# Editing a minibinder against a DUF1643 domain-containing protein

The target was a DUF1643 domain-containing protein from Synechococcales, or possibly one domain of it.

Target sequence: MGKARFSGCGLYRWWLLRRWDAALPPLLFIGLNPSMADGRRDDPTLRRLVGLARGWGFGSLEVLNLYSRISASPSLLRRVDDPVGAPNDHWLRRRLALQPQAVVWAGWGAGGGLDAGRLAQLAPLLRTRRLHAVGVTASGDPRHPLYVPATAVLQRWSWRDPLALGHPGQT

Starting binder sequence: DEDEDEDEDEDEAENSDYSPGERAQQKATRQRLAAVMDAYVRSGRPSQRYDRLMAQFYLAHAQEDDAAADRVLRQLEREFGR

The two are predicted to dock like this:
């Protein structure tokens, strides 16, 4: 079963659901942004996320993002006037609140979530949960799952406040 | 993107909430869990019991209930580890 929620203009995706076993718990994933293949059956990133989540014993996957703007790359995302999209923080808060016991999987990749100001904005929300990742990049960011082996495991990931660590503040 | 997943003998988690001793235990736990997953994949036999135990492990791990997580990991090792 699959669902997704897009903006009326079609340029933003706030939430995506895939469910395959209602008897097993949900997994919440937080990525950087939705891809151009976004939610299609042949979306290779989504197939990878679902495959890992099934192997870890979860029955559904919810996909949320730091930025809701659909984009082909982080460099193109940096050029968008409003990469976050106004409803995105509401979707993040709502899904985390509705799933208070769910494991939260972060995978936005290197670069501090595109900009340190965005991570600082989300820190009060995200620090209420123990985040997990499939790996940690050299910069301390949660690794994007596209390139990990099928036997990768989730590990606890320590939130690193970019502003507290001296990263440039942005907003 | 930067790729650090092949550093099995290294973890660069600077400014971690965890002490060096806690990080060593977390690395050992990851190694044990990966070994169980490898054995399960080699068996080629899907098991709802395995799926439930894996989910229980991660739920306890997320709540930082290390005693419960270890009990579940030991059960996974007994039933699915080879």

All structures here were modeled, so every effect on binding is a prediction rather than a measurement.

## Trial 1: R52F

R52F, in the binder's second helix, was predicted to weaken binding. It replaced a flexible, positive side chain with an aromatic ring, but neither design had a reliable placement on the target, so contacts could not explain the loss. The starting design remained the current lead.

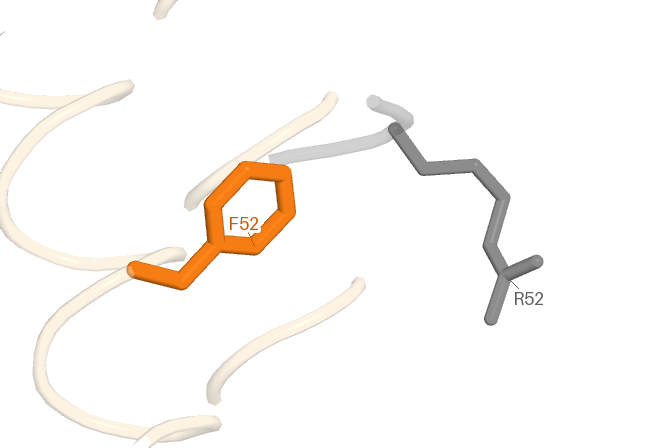
R52F, with the old binder laid onto the new pose, shows the old side chain in gray and the new in orange, with no target residues (blue in the close-ups) near enough to draw. Throughout, dashed lines are the polar contacts of just the one model drawn; only those that persist from model to model count as bonds in the text.

## Trial 2: E4T and M54L

For the variant with E4T and M54L, binding was expected to be weaker than the current lead's. E4T removed a charge from the binder's acidic N-terminal loop, and M54L put a branched side chain in the second helix. The binding position remained uncertain, and the two effects could not be separated. Both edits were dropped.

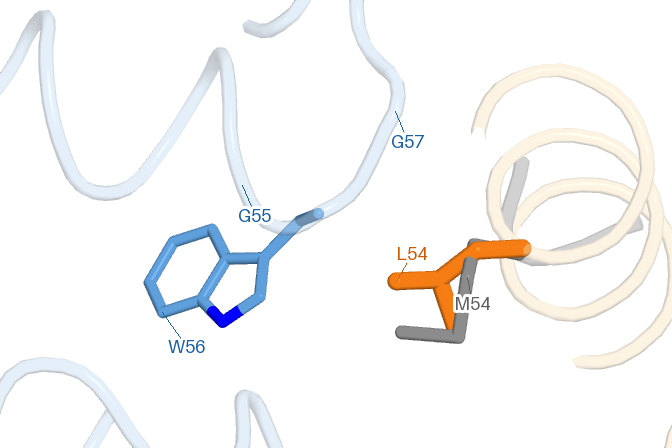
M54L is shown with target G55, W56 and G57.

## Trial 3: L59E

Per the model, L59E probably impaired recognition of the target. A hydrophobic side chain in the binder's second helix became acidic, but without a dependable pose before or after, the cause stayed unclear. L59 was retained.

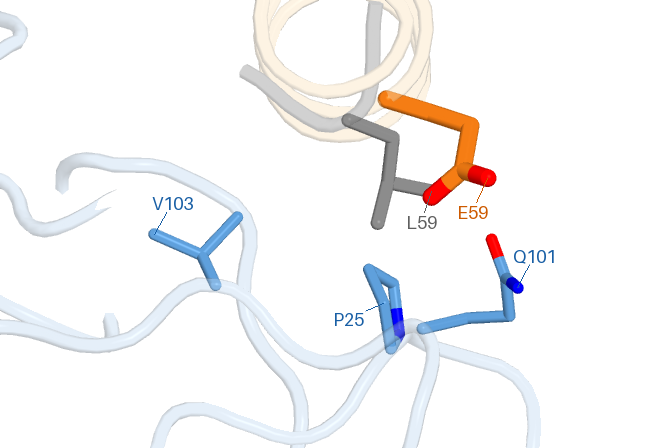
L59E is shown with target P25, Q101 and V103.

## Trial 4: Q26K

With Q26K swapped in, the design ended up a weaker predicted binder. The added positive charge in the binder's first helix produced no convincing docking arrangement, leaving no contacts to interpret. The edit was discarded.

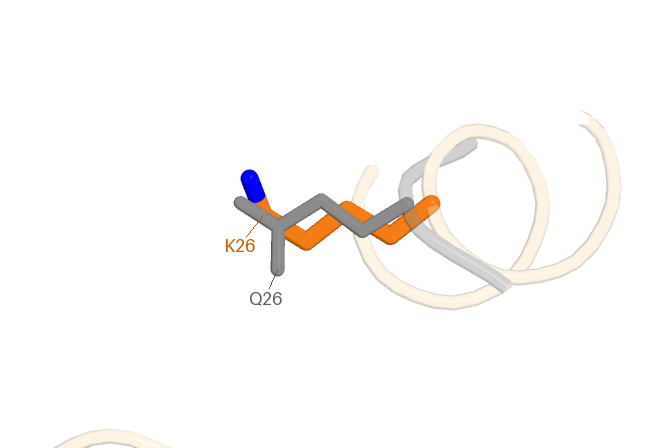
Q26K is shown with the old binder laid onto the new pose and no target residue close enough to draw.

## Trial 5: R52K

The R52K variant's predicted engagement with the target remained about steady. Lysine preserved the positive charge that phenylalanine had removed, hinting that binder position 52 suited a charged, flexible residue. With the pose still unresolved, that inference was tentative, and R52 stayed.

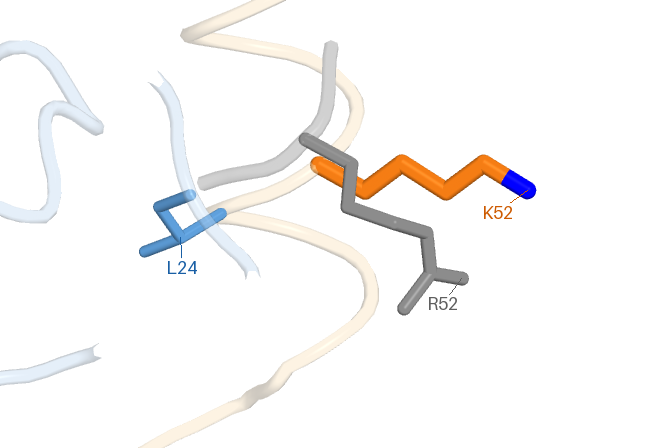
R52K is shown with target L24.

## Trial 6: H61W

Swapped into the current lead, H61W greatly boosted predicted binding. The binder now had a well-defined pose, in which W61, in the second helix, lay against target R156 and hydrogen-bonded to it through its own backbone. Tryptophan's broad ring is a good surface for an arginine to rest on, which may have helped settle the helix. This variant became the current lead.

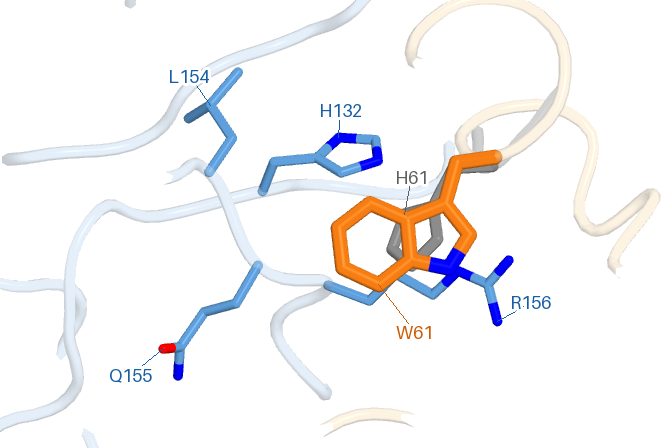
H61W is shown with target H132, L154, Q155 and R156.

## Trial 7: L33V and Y58R

Together, L33V and Y58R sharply weakened predicted binding. Binder L33, in the first helix, had rested on target V153. Binder Y58, in the second, had nestled against target W56, F58 and L154 and hydrogen-bonded to the L154 backbone.

After the edits, the model could no longer place the binder reliably. Valine may have been too short, or arginine's charge ill suited to the hydrophobic patch, but the pairing obscured which mattered. Neither was kept.

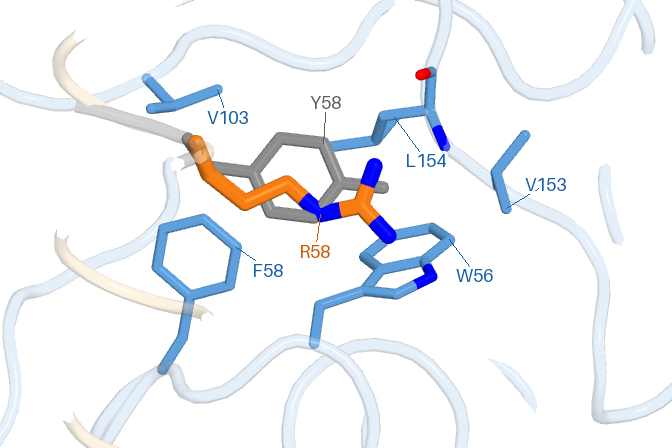
Y58R, with the variant laid onto the earlier pose, is shown with target W56, F58, V103, V153 and L154.

## Trial 8: N15D

The N15D variant was expected to bind more weakly than the current lead. In the binder's N-terminal loop, N15 had only grazed target S158 and R160, and D15 brushed R160 alone. An acid near an arginine might seem attractive, but no salt bridge formed, and such faint contacts did little to explain the decline. N15 stayed.

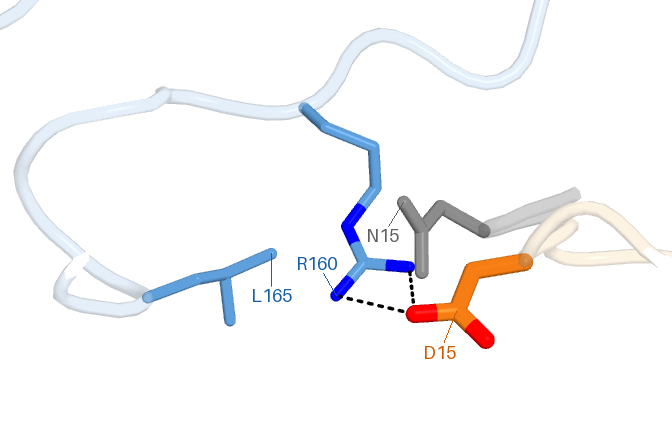
N15D is shown with target R160 and L165.

## Trial 9: D38H

According to the model, D38H probably enhanced recognition of the target. D38, in the binder's first helix, had scarcely reached target T151, whereas H38 packed against it. The larger, usually uncharged ring plausibly covered the threonine better than a short carboxylate could. D38H joined H61W in the current lead.

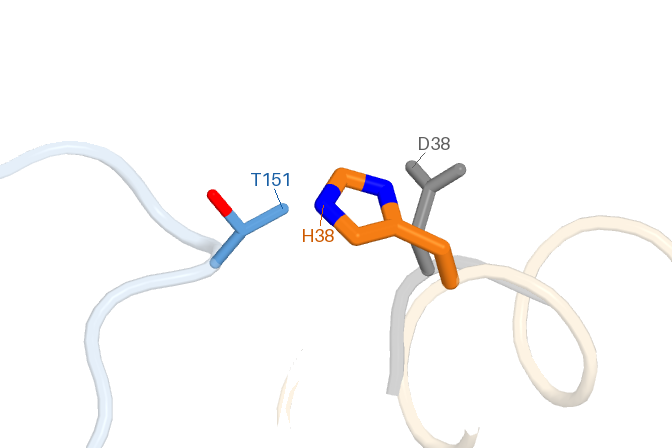
D38H is shown with target T151.

## Trial 10: S16T and E64A

Swapping in S16T and E64A gave a much weaker predicted binder. Both positions lay in binder loops, where S16 had hydrogen-bonded to target S158 and E64 had formed a salt bridge with target R130. The variant had no trustworthy pose. Alanine could not supply the salt bridge, and threonine's extra methyl group may have disturbed its loop, so either edit could have contributed. Both were rejected.

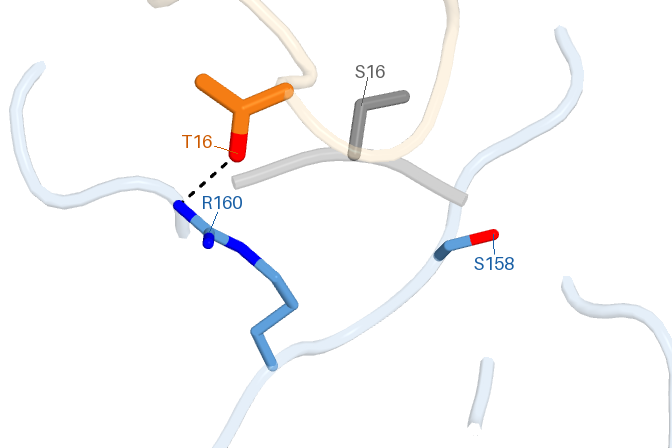
S16T is shown with target S158 and R160.

## Trial 11: D51E and Y58H

With D51E and Y58H, both in the binder's second helix, predicted engagement with the target faded markedly. D51 had leaned on target L24, but E51 found no lasting partner. H58 kept only target W56, giving up tyrosine's packing on target F58 and L154 and its hydrogen bond. The binder also shifted, and its H38 lost contact with target T151.

A smaller, more polar ring probably filled the hydrophobic patch poorly, although D51E may have shared the blame. The current lead was unchanged.

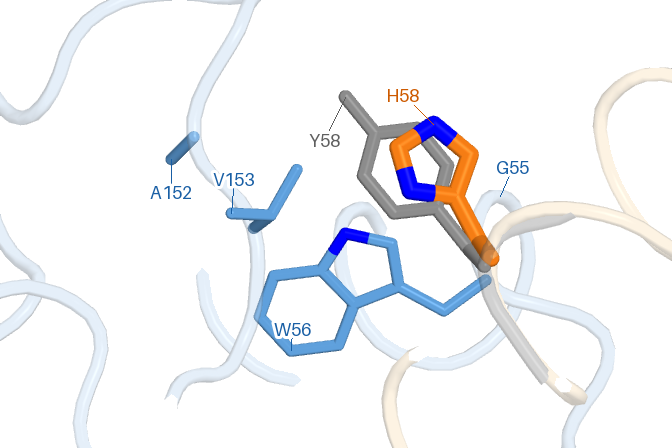
Y58H, with the old binder laid onto the new pose, is shown with target G55, W56, A152 and V153.

## Trial 12: M37R and W61D

Introduced into the current lead, M37R and W61D boosted predicted binding. In the binder's first helix, M37 had packed on target W56 and T151. R37 instead lay along target G55, T151 and V153 and hydrogen-bonded to the backbones of G55 and A150. Arginine suits such a site because its long stem can pack while its tip donates hydrogen bonds.

Binder D61 still packed on target R156, but exchanged W61's backbone hydrogen bond for a salt bridge to that arginine and a hydrogen bond to target H132. This suggested that R156 could be met by either an aromatic face or an opposite charge.

The pose shifted too. Binder R30 left target V153 to hydrogen-bond with Q155, while binder A34 and V41 settled onto target V153 and T151, respectively. In the binder's loop, D17 lost a backbone hydrogen bond to target S158, and Y18 left target R156. Neither edit could be credited alone, and both were carried forward.

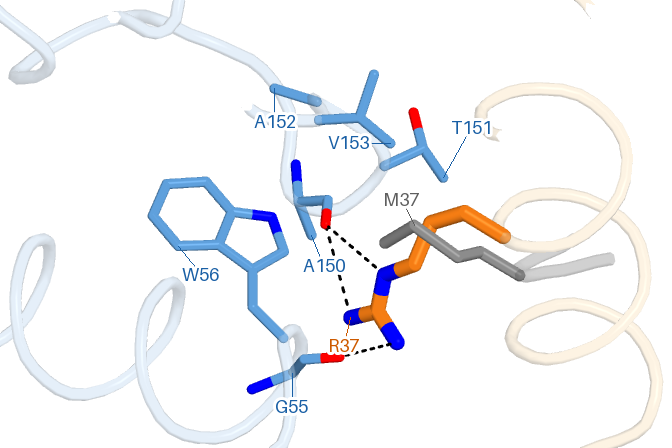
M37R is shown with target G55, W56, A150, T151, A152 and V153.

## Trial 13: E14Y

E14Y left predicted binding essentially unchanged. E14, in the binder's N-terminal loop, had no persistent target contact, whereas Y14 lay against target G140 and R160, and binder E10 gained packing on target V136. Contacts made by a presumably flexible loop may have been worth little, and the edit was not adopted.

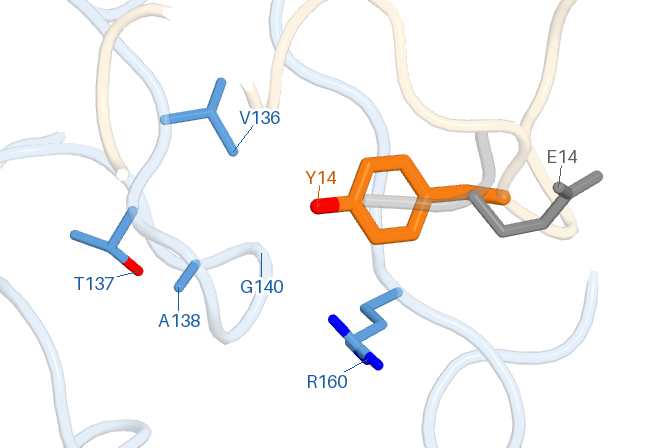
E14Y is shown with target V136, T137, A138, G140 and R160.

## Trial 14: A62E

For the A62E variant, binding was expected to be far weaker than the current lead's. A62, in the binder's second helix, had fitted against target V103, and with glutamate there the binder lost its defined pose. A larger, charged side chain probably could not be accommodated against that valine. A62 was retained.

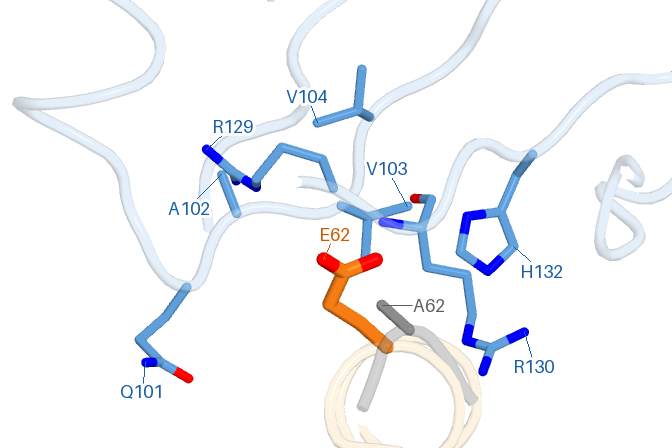
A62E is shown with target V103 and surrounding residues, including Q101, R130 and H132.

## Trial 15: Y58F and E64D

Per the model, Y58F with E64D probably impaired recognition severely. The binder's new phenylalanine still packed on target W56, F58 and L154, but the hydrogen bond to the L154 backbone was gone. Binder D64 kept E64's salt bridges to target R130 and R156 but no longer packed on R156. New packing between binder Y18 and target S158 did not compensate.

The tyrosine hydroxyl, glutamate's extra reach, or both therefore seemed important, even though each substitution was conservative. Both edits were dropped.

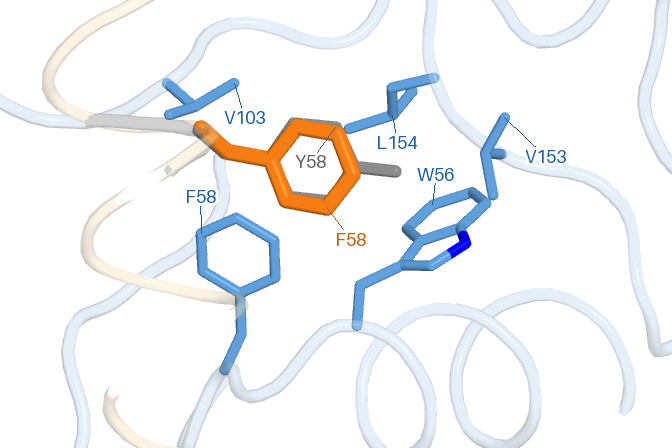
Y58F is shown with target W56, F58, V103, V153 and L154.

## Trial 16: D51K

With D51K swapped in, the design was predicted to bind much like the current lead. D51, in the binder's second helix, had packed on target G57. K51 kept that contact and reached target L24, while binder Q48 gained a hydrogen bond to target D21. Tolerance of a charge reversal suggested that charge mattered little here, and pointed tentatively toward Y58H as the costlier edit in trial 11. D51 stayed.

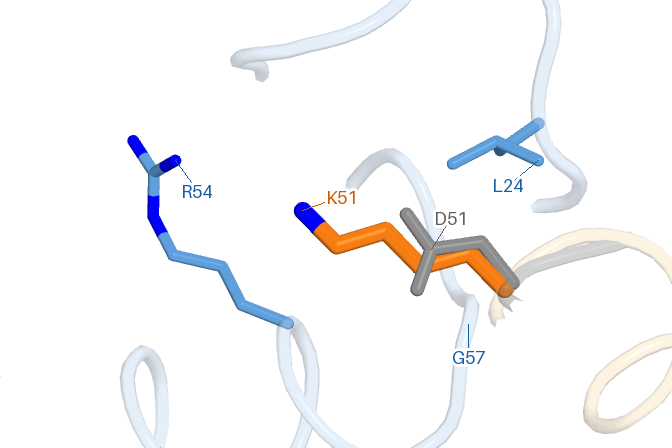
D51K is shown with target L24, R54 and G57.

## Trial 17: A60L

The A60L variant's modeled engagement with the target held roughly steady. Neither side chain at this position in the binder's second helix made a stable target contact. Nearby, binder L59 took over from A62 in packing on target V103, and D61 gained a backbone hydrogen bond to target R156. These adjustments apparently balanced out, and the edit was not kept.

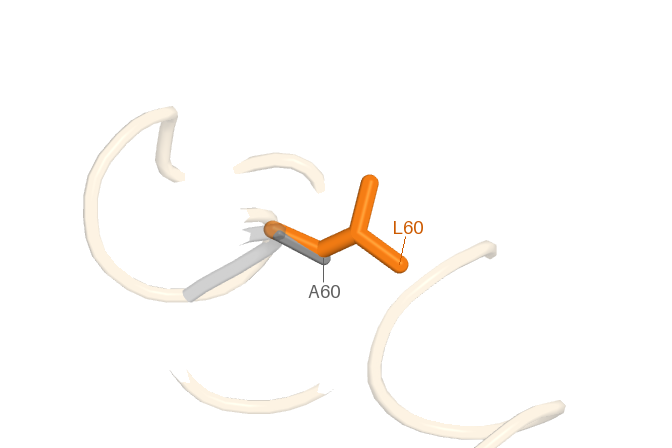
A60L is shown with no target residue close enough to draw.

## The resulting design

The best design came from trial 12 and differed from the start by M37R, D38H and H61D, the last reached by way of tryptophan. It had a confidently modeled interface and was predicted to bind far better than the starting design.

Its sequence: DEDEDEDEDEDEAENSDYSPGERAQQKATRQRLAAVRHAYVRSGRPSQRYDRLMAQFYLADAQEDDAAADRVLRQLEREFGR

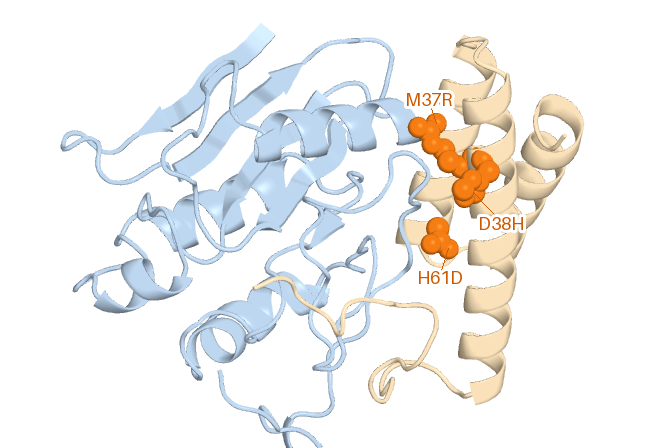
The final complex shows the target in pale blue and the binder in pale orange, with the side chains that differ from the start as orange spheres.

## What this target wants from a binder

The predictions favored a hydrophobic center on the binder's second helix. Y58 covered target W56, F58 and L154 while hydrogen-bonding to the L154 backbone. Every variant that replaced it fared far worse, although each carried a second edit. Around it, binder M54 met target W56, A55 and L59 met target P25, and the small, nonpolar A62 met target V103.

Beside that center, the favored design answered target R130 and R156 with acids. Binder E64 paired with both, D61 and D66 with R156, and D17 with R130. Tryptophan also served at position 61, and aspartate's advantage was seen only alongside M37R.

On the first helix, the model favored nonpolar L33 and A34 against target V153, histidine at 38 and valine at 41 against target T151, and a long hydrogen-bond donor at 37 that reached the target backbone at G55 and A150.

The predictions argued against glutamate at binder positions 59 and 62 and aspartate at 15, and more tentatively against replacing Y58 or shortening E64. Extra contacts after edits at 14, 51 and 60 brought no predicted gain, so the model favored preserving the central fit and its polar partners over simply touching more of the target.